The binder covered a surface of RimI, a bacterial acetyltransferase that modifies ribosomal protein S18, where helices, strands and loops present aromatic side chains among charged ones. All structures and outcomes here were computed predictions, and none was checked by experiment.

The target sequence was: MLLITPATPEDARAVAEIHISAWRAAYRGVFPDAYLAAQSLAEREAWWAEVIAGGKTAVLLAKSADTLRGWLSFGACRDTDAPSSQAELWAMYVAPDIWSRGIGRTLWHHAQQTMHAQGFTHCSLWVLAHNARAIRFYTAAGFQLDVCPPKSIERGGQCFEARRYLCVLAT

The starting binder, a 70-residue miniprotein, was: SLLEFLMRNFENPEEKEEFLEALIDFIREQLREARRRGGSSRRSREEEEALERMLIRLQFLYDIVMNRMQ

Computed backbone of the complex, before any changes:
């Protein structure tokens, strides 16, 4: 049975562990090795503990039998062209394959309910243009490519492109 | 640490982002200047390598703070 619950500061290490392992797996061969090696569990954990305790960013956990299987974070949209009614999906990571298990879809469903209850009408996210798996997931969830310009991102001396996707929140 | 400084001194992500972007831009300029001055000397190479490591570190902290990459 999959339970969706808000994170507490005691969850910060488990969140950070999934974050680093999924991030490293997703970006091996994409980001330079030096940049991937710079990842620190201790720093990631400290950041998550602070964010969760502060209460400004929502973090939802998907747990099965006391094991954290994935998480999703969101808040008010950070982009200057966004209305106050627009949320932003900050990140979502799932330890097992999300398309084969429905964990990501369940997390997104609960996130939409929470965003709607908070008065949001739309949600945006930024995704690397080459991340076809994530784009397929978000497109199936109702996101569409937004008309805004892409952003160029530099990491370890290499440039990447991110694009914004936008959806109308379901009730 | 720099992460602790950011969390203590800025309340919103936009302020953290602006601070980190300015610092990253500053380090990039320092690296360009070091490369213009540099020959093949050990001191010159050590300066460039230190600036490159600092740049990678700041970009990592930017990613922690912004939490946007998917």
């Amino acid at each position: 049975m999959l339970l969706i619950t808000p994170a507490t500061p005691e969850d910060a290490r488990a969140v950070a562990e999934i974050h680093i392992s999924a991030w490293r797996a997703a970006y091996r061969g994409v980001f330079p090795d030096a940049y991937l090696a710079a990842q620190s569990l201790a720093e990631r954990e400290a950041w998550w503990a602070e964010v969760i305790a502060g209460g400004k960013t929502a973090v939802l956990l998907a747990k099965s039998a006391d094991t954290l299987r994935g998480w999703l974070s969101f808040g008010a949209c950070r982009d200057t062209d966004a209305p106050s009614s627009q949320a932003e999906l900050w990140a979502m990571y799932v330890a097992p394959d999300i398309w084969s298990r429905g964990i990501g879809r369940t997390l997104w469903h609960h996130a939409q309910q929470t965003m709607h209850a908070q008065g949001f009408t739309h949600c945006s996210l930024w995704v690397l243009a080459h991340n076809a798996r994530a784009i397929r997931f978000y497109t199936a969830a109702g996101f569409q490519l937004d008309v805004c310009p892409p952003k160029s991102i530099e990491r370890g001396g290499q440039c990447f492109e991110a694009r914004r996707y936008l959806c109308v929140l379901a009730t | 640490s720099l992460l602790e400084f950011l969390m203590r001194n800025f309340e919103n992500p936009e302020e953290k982002e602006e601070f980190l972007e300015a610092l990253i831009d500053f380090i990039r300029e320092q690296l360009r200047e070091a490369r213009r001055r540099g020959g093949s000397s050990r001191r010159s190479r050590e300066e460039e390598e230190a600036l490159e490591r600092m740049l990678i570190r700041l970009q990592f902290l930017y990613d922690i703070v912004m939490n946007r990459m998917q």

Each trial made one or more swaps in the incumbent, the best binder so far, and was compared with it.

The first trial, Phe60→His + Asp63→Asn, came out behind in the prediction. Both swaps lay in the binder's third helix. Neither the start nor this variant settled into a reliable position on RimI, so no contact could explain the difference.

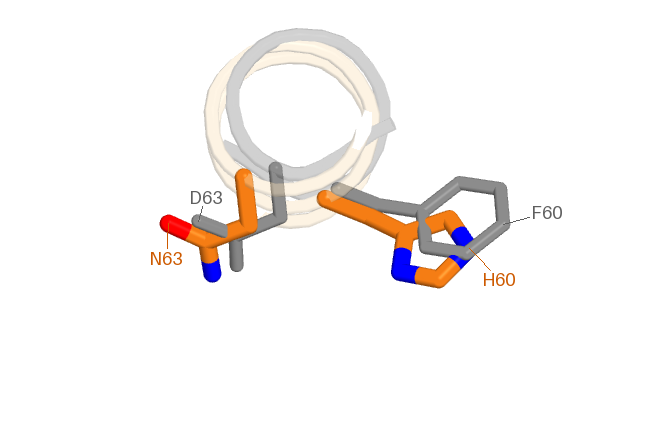
Phe60→His + Asp63→Asn, with the old binder overlaid on the new pose, old side chains gray and new ones orange; target residues, blue in these close-ups, are too distant to appear here. Only one of the repeated predictions is pictured each time, with dashes for its possible hydrogen bonds; the text follows the consensus of the predictions, so the two can differ.

Phe60→Tyr + Asp63→Trp underperformed in silico. Large aromatics at the same positions also left the binder's placement uncertain, and the start remained the incumbent.

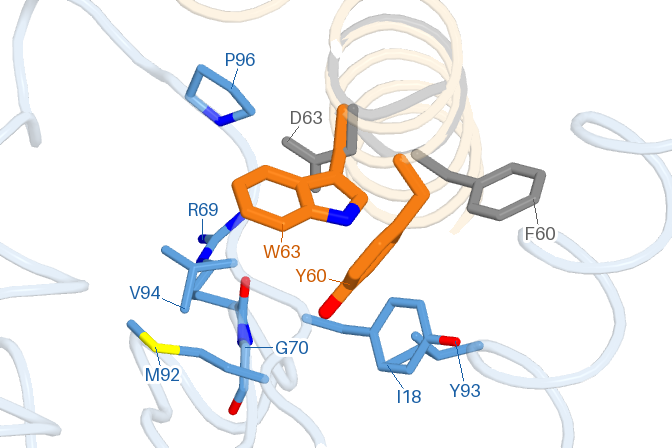
Phe60→Tyr + Asp63→Trp near target Ile18, Met92 and Tyr93, with the old binder overlaid on the new pose.

With Ile64→Leu + Asn67→Met, the modelled interface improved. A credible pose emerged, with Leu64, in the third helix, against target Glu43, Arg44 and Trp47. Met67, in the tail beyond it, nestled among target His19, Trp47, Trp48 and Trp90. A flexible, nonpolar methionine plausibly suited those rings better than asparagine, though the swaps were not tested separately. Both were kept.

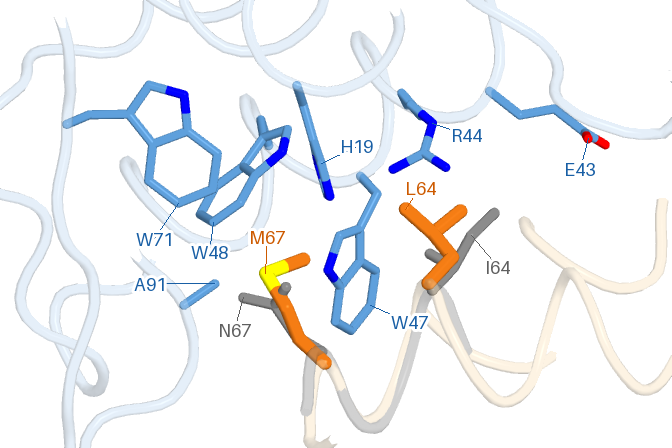
Ile64→Leu + Asn67→Met beside target His19, Glu43, Arg44, Trp47 and Trp48.

Arg57→Asn + Phe60→Leu brought a predicted loss. Arg57 had formed a salt bridge with target Glu43, whereas the shorter, neutral asparagine made no lasting contact. Phe60 had rested on target Gln39, Ser40 and Glu43, and leucine shifted toward Tyr35 and Ala38. Both thus let go of Glu43, a possible reason for the decline.

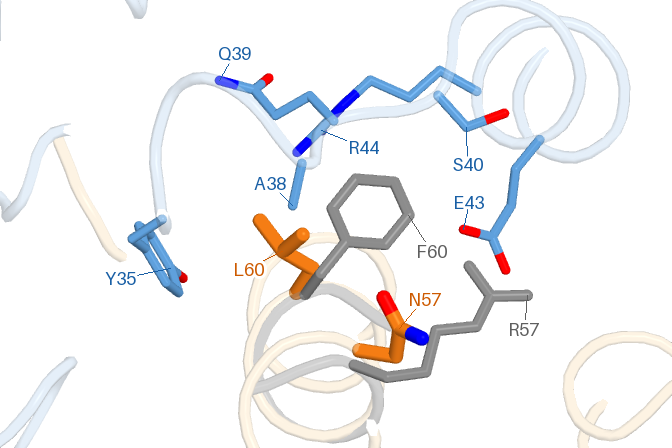
Arg57→Asn + Phe60→Leu with target Tyr35, Ala38, Gln39 and Glu43.

Arg57→Tyr + Gln59→Trp came out ahead in the prediction. Tyr57 replaced the salt bridge to target Glu43 with a hydrogen bond and packing, so a positive charge seemed dispensable there. On the same helix, Trp59 gave up glutamine's hydrogen bonds to target Glu154 and Gly156 but laid its broad ring against Tyr35, Arg155 and Gly156. The pair joined the incumbent.

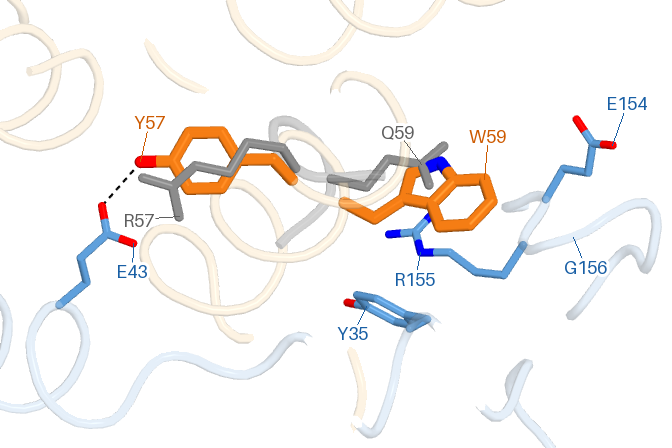
Arg57→Tyr + Gln59→Trp among target Tyr35, Glu43, Arg155 and Gly156.

After Met7→Ala + Phe60→Gln, predicted binding was reduced. Met7, in the first helix, had touched target Trp47 and Glu50, which alanine no longer reached. Gln60 met target Tyr35 and Gln39 but left Ser40 and Glu43. Either loss of nonpolar surface could have been responsible.

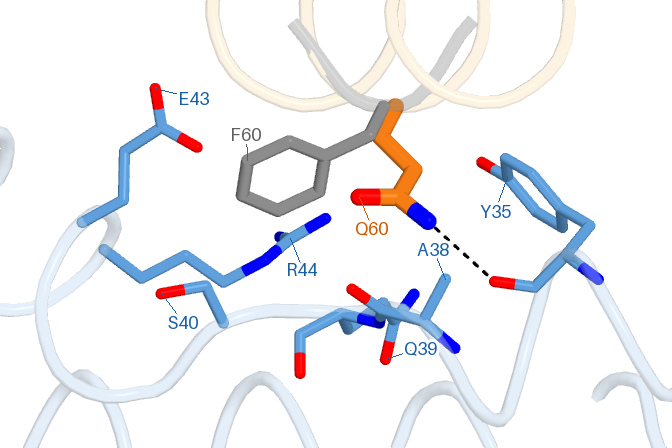
Phe60→Gln near target Tyr35, Gln39, Ser40 and Glu43.

Val65→Ile left predicted binding essentially unchanged. Both branched side chains leaned on target Trp47 from the third helix, and an added backbone hydrogen bond to target Arg78 brought no evident benefit. Valine stayed.

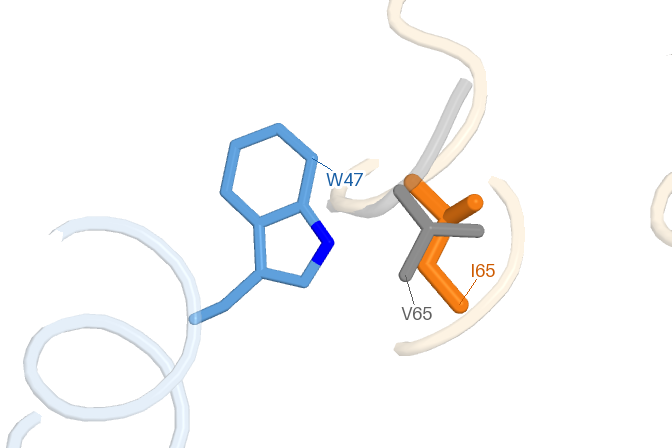
Val65→Ile next to target Trp47.

Pro13→Leu yielded a predicted gain. Both residues, in the second helix, touched target Arg78, but elsewhere binder Arg8 gained a salt bridge to target Glu50, and the backbone of binder Met67 hydrogen-bonded to Arg78. Removing proline's backbone constraint may have let the helices settle differently. Leu13 was carried forward.

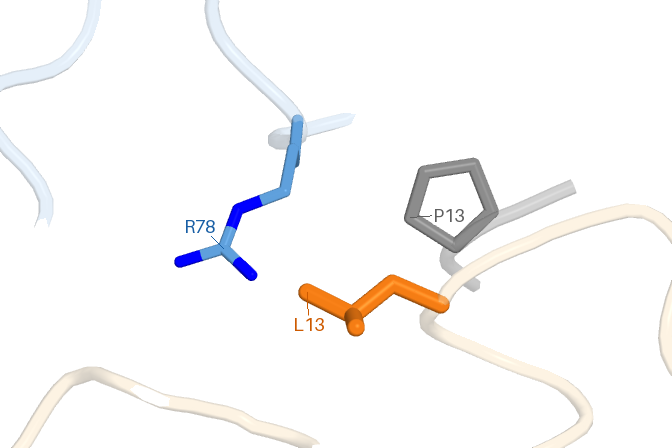
Pro13→Leu next to target Arg78.

With Trp59→Glu, the modelled interface deteriorated sharply. Glutamate still touched target Tyr35 and Arg155, but it replaced a large ring with a negative charge close to target Glu154. Repulsion and reduced packing probably both mattered. The salt bridges from binder Arg8 to target Glu50 and from binder Glu17 to target Lys151 also vanished, and the swap was dropped.

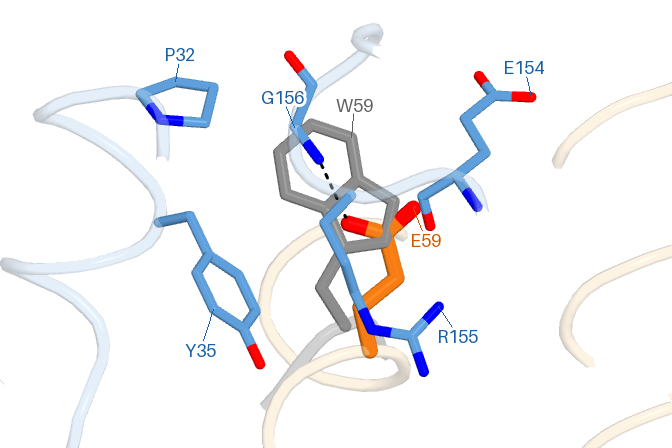
Trp59→Glu among target Tyr35, Glu154, Arg155 and Gly156.

Phe26→Glu + Trp59→Glu underperformed in silico, though less severely than Trp59→Glu alone. Glu59 again sat near target Glu154, and the same salt bridges broke. Position 26, in the second helix, had no persistent contact with RimI as either residue, so its contacts did not explain the milder loss.

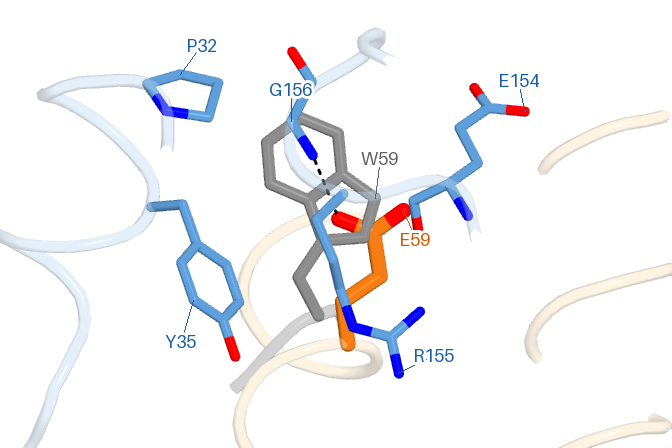
Trp59→Glu, from the paired swap, near target Tyr35, Glu154 and Arg155.

Phe26→Glu + Met69→Tyr outperformed the incumbent in silico. In the tail, Met69 had packed against target Leu128, Ile153 and Ala162. Tyrosine kept Ile153 and Ala162, traded Leu128 for Trp126 and hydrogen-bonded to Lys151, while binder Gln70 paired its backbone with that of Trp126. A ring with a polar tip seemed well matched to these strands, but Glu26, although still away from the target, may have contributed. Both were retained.

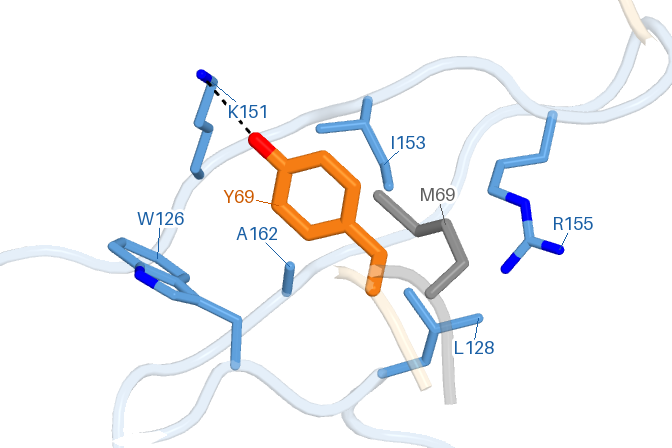
Met69→Tyr with target Trp126, Lys151, Ile153 and Ala162.

Ile56→His + Asp63→Glu finished about level in the prediction. Histidine lay against target Ala34 and Tyr35, as isoleucine had. Asp63 had formed a salt bridge with target Arg155, and the longer glutamate instead paired with Arg44 and hydrogen-bonded to His19. One charged partner apparently substituted for another, and the incumbent stood.

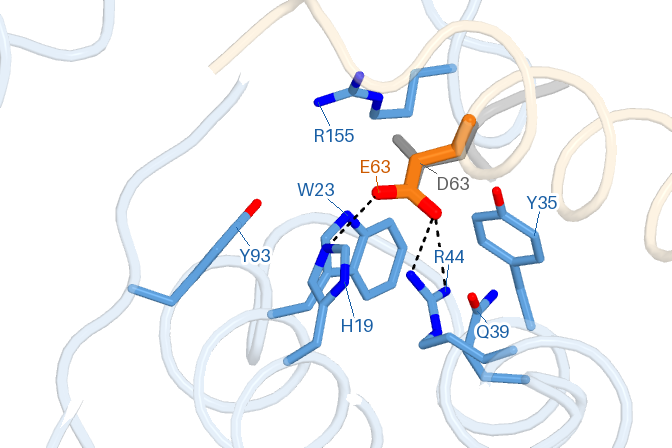
Asp63→Glu with target His19, Arg44 and Arg155.

Phe60→Arg + Met67→Phe produced a large predicted loss. Arg60 formed a salt bridge with target Glu43 in place of phenylalanine's packing there. Phe67 kept methionine's neighbors and added target Trp71, Ala91 and Tyr93, yet binder Leu3, Met7 and Arg8 lost contacts with target Glu43 and Glu50. New contacts at the swapped positions may have come at the first helix's expense.

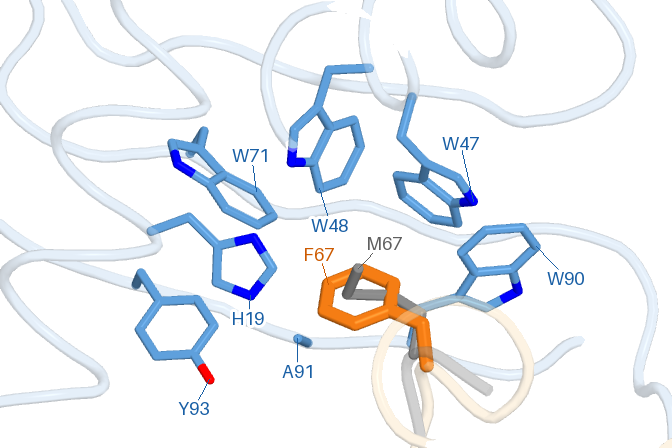
Met67→Phe among target His19, Trp47, Trp48, Trp71, Trp90 and Tyr93.

Glu17→His + Tyr69→Asn fell far behind in the prediction. Histidine, in the second helix, lost glutamate's salt bridge to target Lys151. The small, polar Asn69 left target Trp126, Ile153 and Ala162 for Trp90 and Tyr93, also giving up tyrosine's hydrogen bond to Lys151. Losing that lysine or the strand packing could each have been costly.

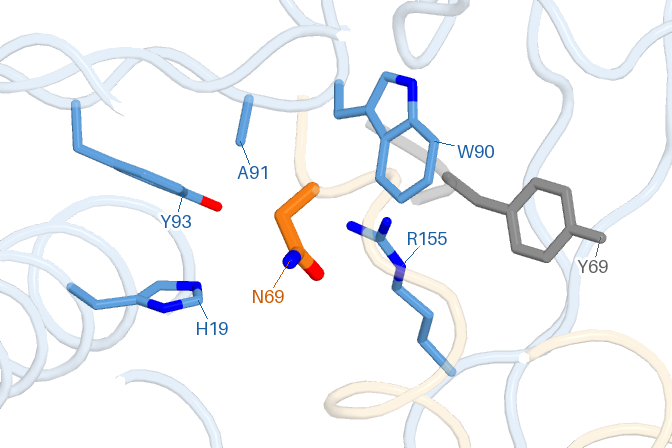
Tyr69→Asn near target Trp90, Ala91 and Tyr93, with the old binder overlaid on the new pose.

Predicted binding was greatly reduced by Asp63→Ile. Isoleucine could not replace aspartate's salt bridge with target Arg155, and the binder no longer had a dependable pose. Since glutamate had been tolerated, this site between target arginines appeared to need a negative charge.

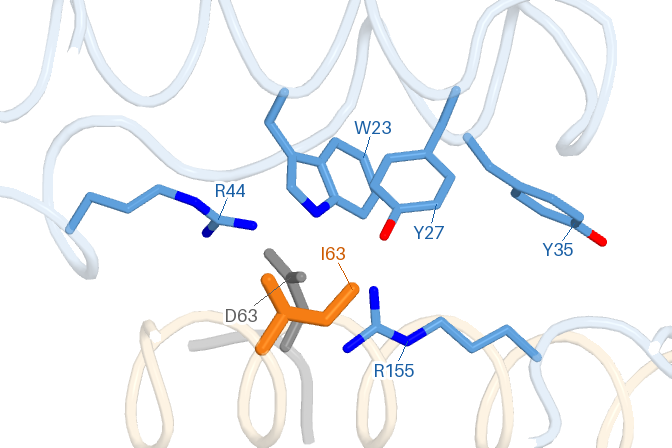
Asp63→Ile near target Tyr35, Arg44 and Arg155.

Under Met7→Phe + Met67→Phe, the modelled interface deteriorated markedly. Phe7 held target Trp47 but lost Glu50. Phe67 again touched more of the aromatic pocket than methionine, and again binder Leu3 and Arg8 let go of target Glu43 and Glu50. The repetition suggested that a rigid ring at 67 disturbed the fit, although it was never tested alone.

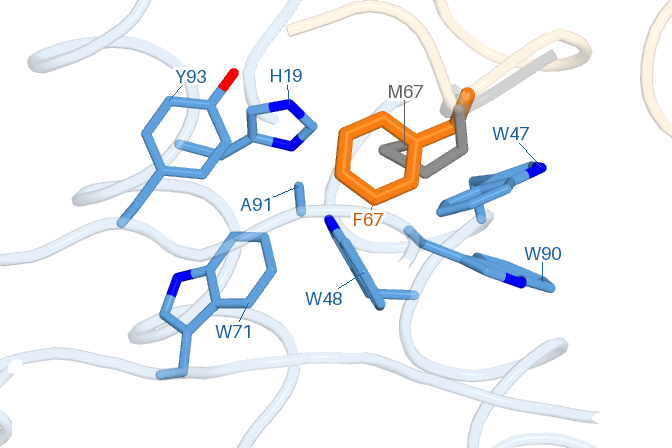
Met67→Phe, from the pairing with Met7→Phe, beside target Trp47, Trp48 and Trp90.

The best design overall carried Pro13→Leu + Phe26→Glu + Arg57→Tyr + Gln59→Trp + Ile64→Leu + Asn67→Met + Met69→Tyr. It came out far ahead of the start in the prediction, with a confidently modelled interface.

Its sequence was: SLLEFLMRNFENLEEKEEFLEALIDEIREQLREARRRGGSSRRSREEEEALERMLIYLWFLYDLVMMRYQ

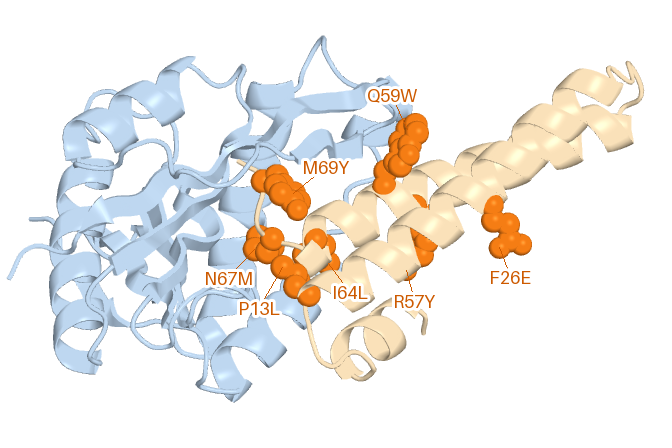
The final complex, with the target pale blue, the binder pale orange and side chains that differ from the start as orange spheres.

Against RimI, the predictions favored an interface carried mainly by the binder's third helix and tail. Nonpolar, nonaromatic side chains suited the region around target Trp47, with leucine at binder position 64, methionine at 7 and methionine in the aromatic pocket at 67. Rings were favored at 57 and 60 by target Glu43, at 59 between target Tyr35 and Gly156, and at 69 on the strands bearing Trp126 and Ile153. An acid at 63 and leucine in place of proline at 13 were also preferred, and salt bridges from binder Arg8 to target Glu50 and binder Glu17 to target Lys151 accompanied the better designs.

The clearest things to avoid in the predictions were an acid at 59, beside target Glu154, and a nonpolar replacement for the acid at 63. On the weaker evidence of paired swaps, they also disfavored replacing Met7 or Phe60, putting phenylalanine at 67, and shrinking the side chains at 57 or 69 to asparagine.